User: The target is a DUF2513 domain-containing protein from Latilactobacillus: MKLNHDCVRDVLLEIESFPLRDFPLQLADLKKTPDQYSLEDTVYSLQQLMDAGYITGTCKMDFAGNYMLIIRTITWEGNKFLDNIRNPKIWSETTTTVAKKVGNASLNILSSVASKLITSSLGL

The starting nanobody, numbered sequentially: QVQLQESGGGLVQAGGSLRLSCAASGRTDGIIQMGWFRQAPGKEREFVAAIYLSSGKTYDADSVKGRFAISRDNAKNTVYLQMNSLKPEDTAVYYCAALAEVRIGGKWRQEDYWGQGTQVTVSS

Co-folded model of the target and the binder:
Amino acid sequence: MKLNHDCVRDVLLEIESFPLRDFPLQLADLKKTPDQYSLEDTVYSLQQLMDAGYITGTCKMDFAGNYMLIIRTITWEGNKFLDNIRNPKIWSETTTTVAKKVGNASLNILSSVASKLITSSLGL
Amino acid sequence: QVQLQESGGGLVQAGGSLRLSCAASGRTDGIIQMGWFRQAPGKEREFVAAIYLSSGKTYDADSVKGRFAISRDNAKNTVYLQMNSLKPEDTAVYYCAALAEVRIGGKWRQEDYWGQGTQVTVSS
């Protein structure tokens, strides 16, 4: 299963849009990302975000064989990642740079490239 | 931490009906889904039906669709399996199951819990 980086960014932005009192979220609470990318890409993106430590939560198969996915928080590292990738111009430049130079990259590399582009744009 | 108690099993003629009940006790506030599985002698345990307690959404195995119906009474922390048009091949031990999110050792986990089982015997 190939990770869709745009799906990762957009599902994390959707999670951020919920007020704190709505947490924990269930997969069914996410209405935008599964419509845009598919359920399979959305679930995979959430699993990768959990493995990266950017969100906390659990994912298990329910009794009927469907994914049961609970999202509890965006972590400190997840917020740093999100802030690096939030700007659409930075994100477009990040994904283009990665695609051109290496083809694909892990989330921590995407975050590092985005961070470098941000500091360059600020003259740092 | 969740205890499940089944009732309602017994002997019934083919074509007849039975209603199974499963009452949950203990730490029931974390239960997300409840359901029924069955195991005939010499066979693996198989899924029968499940219900999400908050939404009421149900799932049925193809082998029982149209004949069995799962329902809930959240005030009593109880689910029911209405079994109609029973066939000799429905003969099995029926197990209640619950899928819960619980806090163990300071960490959130998804855990499944099982009842002791109740015998259903369908005579021809």

Model: All structures and outcomes here are model predictions, untested by experiment.

User: Round one makes A98S and Q110K in the nanobody's CDR3. A98 grazes target F63, while Q110 contacts target T58, K60 and M68. Does the pair favour or disfavour binding?

Model: It is predicted to disfavour binding strongly, and no reliable complex emerges. The new lysine may repel target K60, though neither mutation is tested alone.

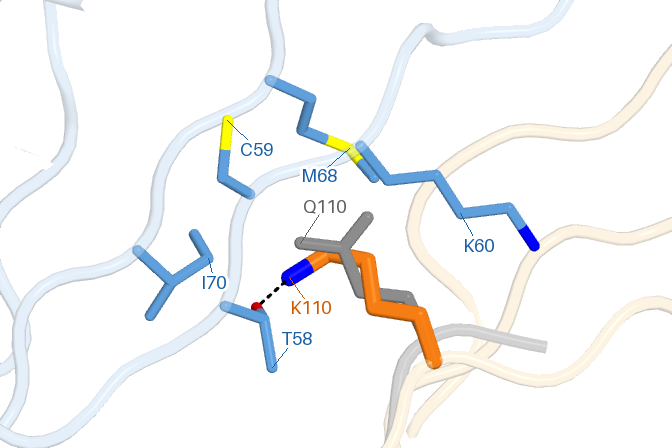
Q110K near target T58, K60 and M68, with the old side chain gray, the new orange and target residues blue. Each close-up shows one of several predicted models, with close polar atoms joined by dashes; only those that persist from model to model count as bonds in the text.

User: Next come A50Y in CDR2 and E111Y in CDR3, where the old residues just brush target F63 and K60, respectively. Gain, loss or neutral?

Model: A large predicted loss, with no trustworthy pose. Either tyrosine might be too bulky.

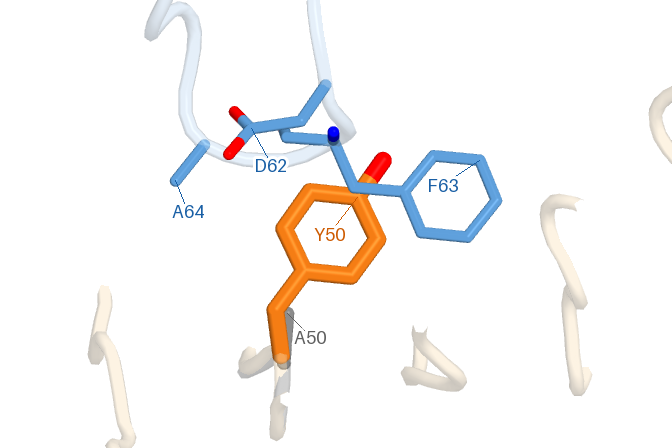
A50Y laid onto the parent's pose, near target D62, F63 and A64.

User: Y52 in CDR2 hydrogen-bonds to target D62, and A97 in CDR3 rests against target F63. Before I order Y52F with A97M, does it hurt binding?

Model: Yes, predicted binding suffers badly, and the docking is uncertain. Phenylalanine lacks the hydrogen-bonding hydroxyl and methionine may crowd F63, but their effects are inseparable.

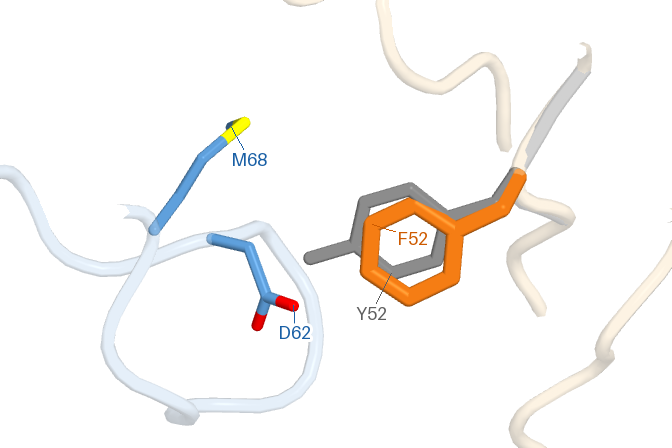
Y52F laid onto the parent's pose, near target D62 and M68.

User: Does A98K alone, at that marginal contact with target F63, favour binding?

Model: It disfavours binding in the model, which finds no convincing pose. So faint a contact explains little; lysine may disturb the base of CDR3.

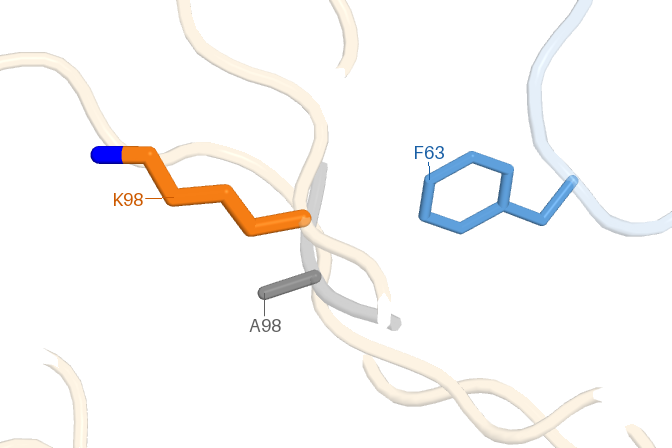
A98K beside target F63.

User: How would you label A50R with Y59D? In CDR2, A50 skims target F63, while Y59 lies against target A64 and hydrogen-bonds to N66.

Model: A heavy predicted loss, without a dependable complex. Burying arginine near F63 or removing the tyrosine ring could each be costly.

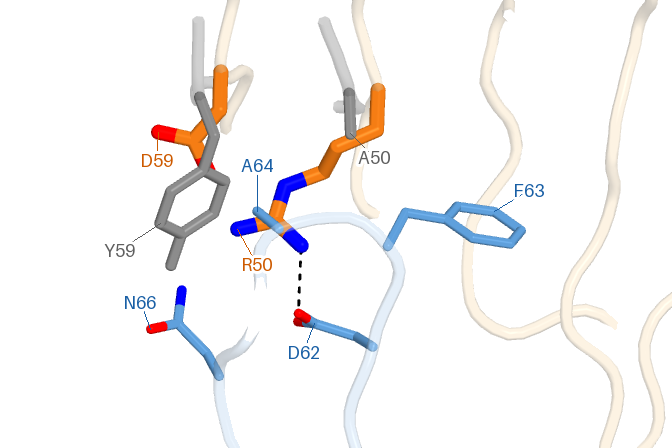
A50R and Y59D near target F63, A64 and N66.

User: E101 in CDR3 salt-bridges to target R72, hydrogen-bonds to T58 and touches I70. Does E101I hurt?

Model: Yes, severely, according to the prediction, which settles on no clear pose. Isoleucine can make neither polar bond, so the carboxylate probably anchors this loop.

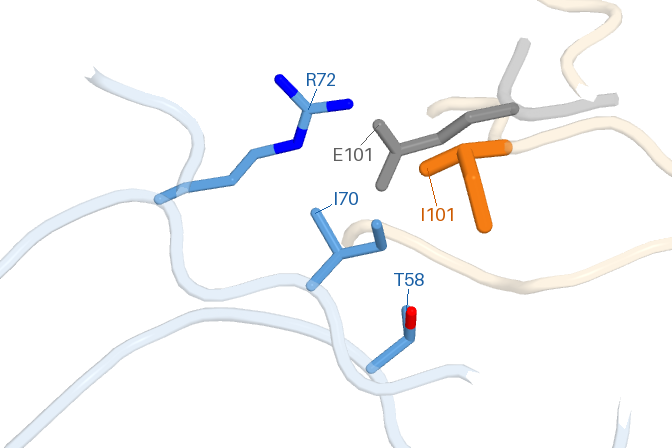
E101I near target T58, I70 and R72.

User: Q110 hydrogen-bonds to target T58 and the M68 backbone, and leans on K60. Does Q110L favour or disfavour binding?

Model: It favours predicted binding, and this variant becomes the parent. Leucine nestles against target T58, K60, M68 and I70, while its backbone hydrogen-bonds to K60. Nonpolar packing apparently compensates for the lost bonds.

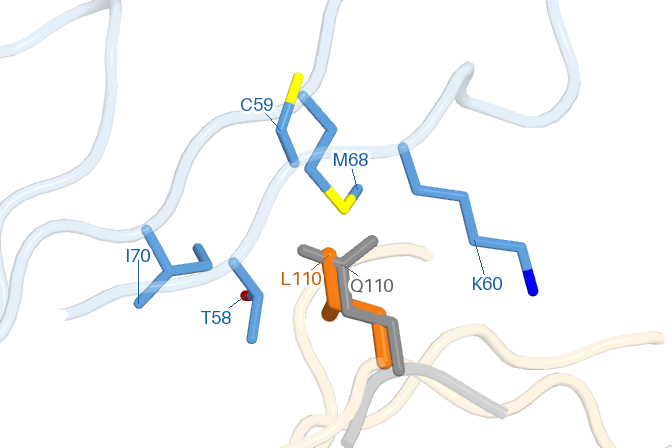
Q110L among target T58, K60, M68 and I70.

User: Gain, loss or neutral for S54Q in CDR2 with A98W? S54 hardly reaches target Q26, and A98 hardly reaches target F63.

Model: A predicted loss, so the parent stays. Both replacements remain just as peripheral, so the contacts offer no explanation.

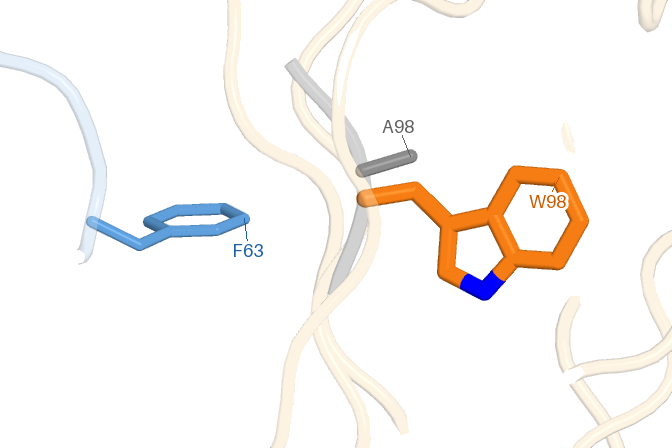
A98W beside target F63.

User: In the parent, Y52 bonds to target D62 and touches M68, while E111 brushes target K60. Would Y52W with E111G hurt?

Model: Yes, modelled binding falls sharply, with no credible pose. Tryptophan may not fit, or glycine may loosen CDR3.

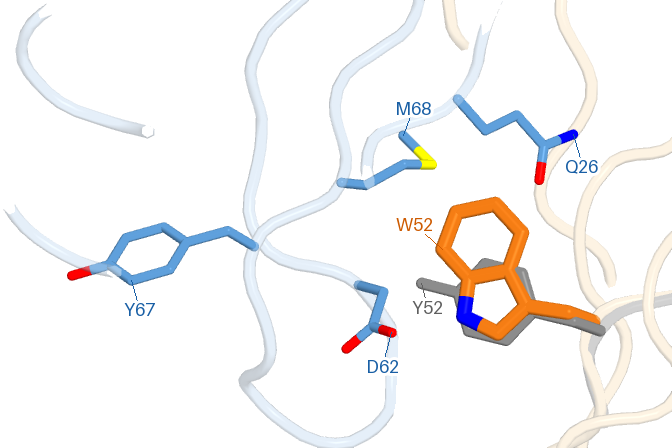
Y52W near target Q26, D62 and M68.

User: W108 in CDR3 lies against target R72. Which way does W108Y move binding?

Model: Neither way in the prediction, and the parent is kept. Tyrosine also rests on R72, suggesting that tryptophan's larger ring adds little.

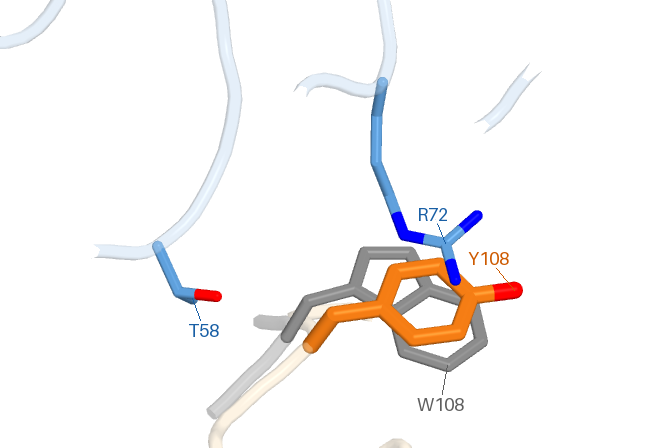
W108Y near target T58 and R72.

User: D112 in CDR3 salt-bridges to target K60 and touches F63. How would you classify D112Q?

Model: Neutral, as modelled, so D112 stays. Glutamine keeps the F63 contact, but the salt bridge goes, as does nanobody L99's contact with K60. That charge pair seems dispensable.

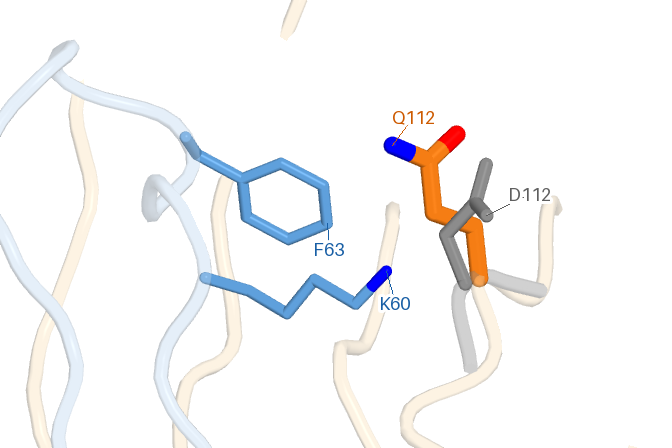
D112Q near target K60 and F63.

User: Would Y52N with S54R hurt? Y52 contacts target D62 and M68, and S54 sits at the fringe of target Q26.

Model: No, it is predicted to help, and both mutations enter the parent. R54 lies along Q26 and salt-bridges to D29 on a target helix. N52 only grazes D62 and M68, and nanobody L110 loses its M68 contact. The new charge pair plausibly outweighs these losses, though R54 is never tested alone.

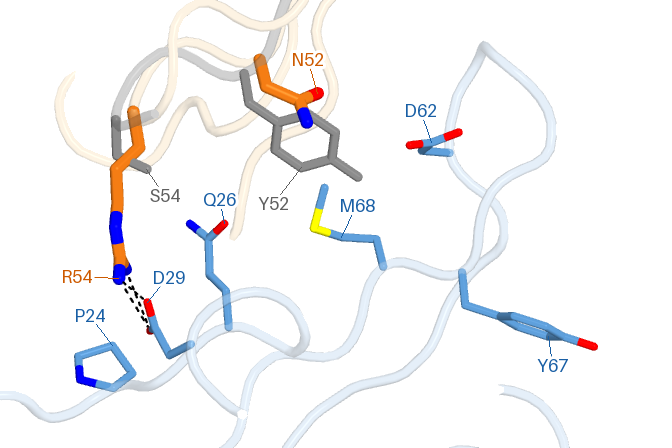
Y52N and S54R near target Q26, D29, D62 and M68.

User: L110 now contacts target T58, K60 and I70. Does L110Y favour binding?

Model: It strongly disfavours predicted binding and is dropped. Tyrosine additionally reaches target C59 and M68, but the backbone bond to K60 disappears. Nanobody R54 loses Q26 and D29, and E101 loses I70. The bulky ring may shift the whole nanobody.

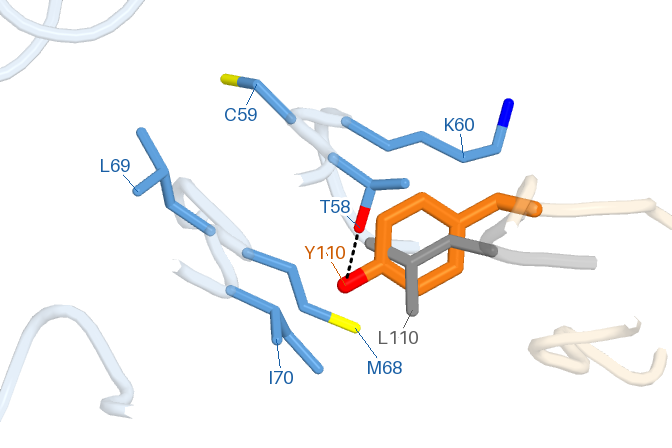
L110Y among target T58, C59, K60, M68 and I70.

User: Gain, loss or neutral for W108Q with the reversion L110Q? W108 rests on target R72, and L110 on target T58, K60 and I70.

Model: A predicted gain, giving a new parent. Q110 recovers its hydrogen bonds to T58 and the M68 backbone. Q108 scarcely meets T58 and R72, while nanobody E101 now packs against T58. Since leucine won earlier, the preference at 110 may depend on its surroundings, or W108Q may supply the gain.

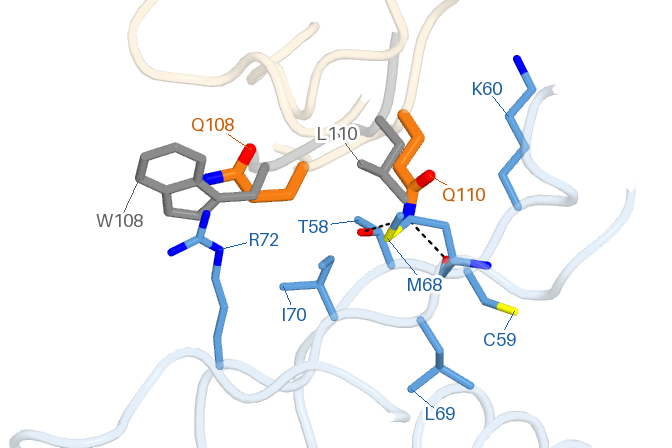
L110Q and W108Q near target T58, K60, M68 and R72.

User: I32 in CDR1 sits against target M68 and I70. Does I32A hurt?

Model: Yes, predicted binding suffers, so I32 stays. Alanine keeps M68 but loses I70. Nanobody L99 gains a contact with target K60, and Q110 a bond to the T58 backbone, but these apparently cannot replace the hydrophobic coverage.

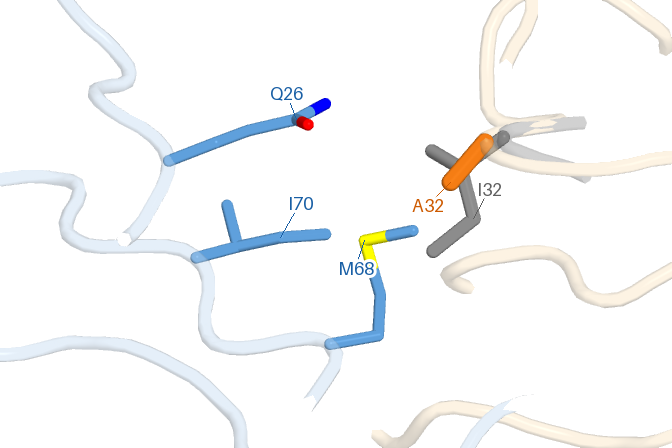
I32A near target M68 and I70.

User: In CDR3, L99 contacts target D62, F63 and M68, while E101 engages target T58, I70 and R72. Does L99W with E101H favour binding?

Model: It is expected to disfavour binding greatly, and no pose is convincing. Losing the glutamate's charge fits the E101I result, though tryptophan could also overcrowd the site.

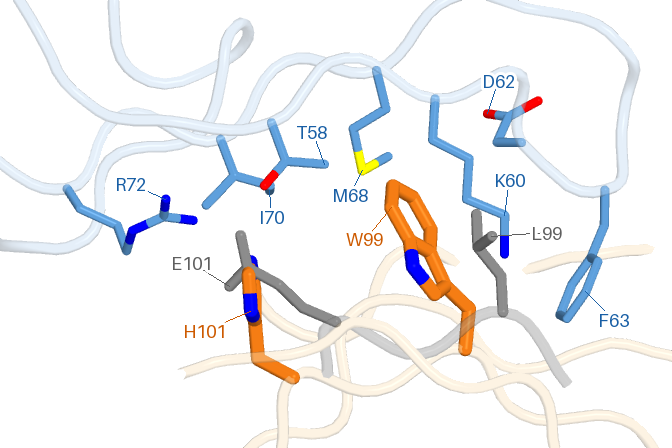
L99W and E101H near target F63, M68 and R72.

User: Which design is best overall, and what does this target want?

Model: The best carries Y52N, S54R and W108Q, with a confidently modelled interface and far better predicted binding than the start: QVQLQESGGGLVQAGGSLRLSCAASGRTDGIIQMGWFRQAPGKEREFVAAINLRSGKTYDADSVKGRFAISRDNAKNTVYLQMNSLKPEDTAVYYCAALAEVRIGGKQRQEDYWGQGTQVTVSS

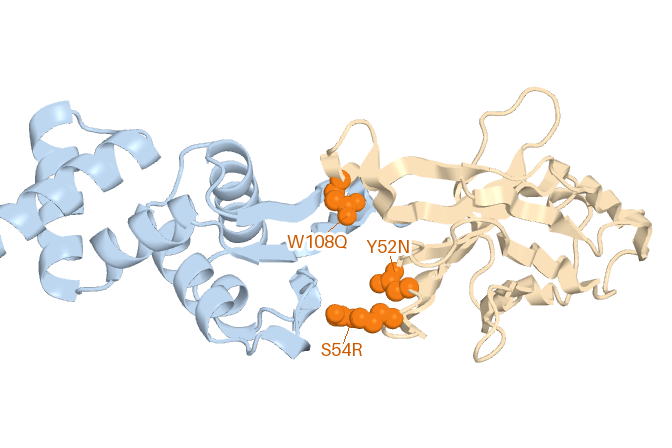
The final complex, with the target pale blue, the nanobody pale orange and changed side chains as orange spheres.

The predictions favour a nonpolar cradle for target F63, formed by nanobody framework residues F37 and F47 with A97 and L99. Beside it, nanobody Q33 hydrogen-bonds to target D62 and the F63 backbone, and Y59 covers A64. Several of these residues are never varied, so their roles are inferred from structure.

Along the target's strands, the models favour a sizeable hydrophobic residue at nanobody position 32, glutamate at 101 facing R72, and medium-sized glutamine or leucine at 110. Arginine at 54, alongside asparagine at 52, adds a salt bridge to target D29. The ring at 108 and the charge at 112 appear optional.

They argue against removing the charge at 101, shrinking 32, placing tyrosine at 110 or putting lysine at 98. Larger residues at 50, 97 and 99 also look risky, though that evidence comes only from paired mutations.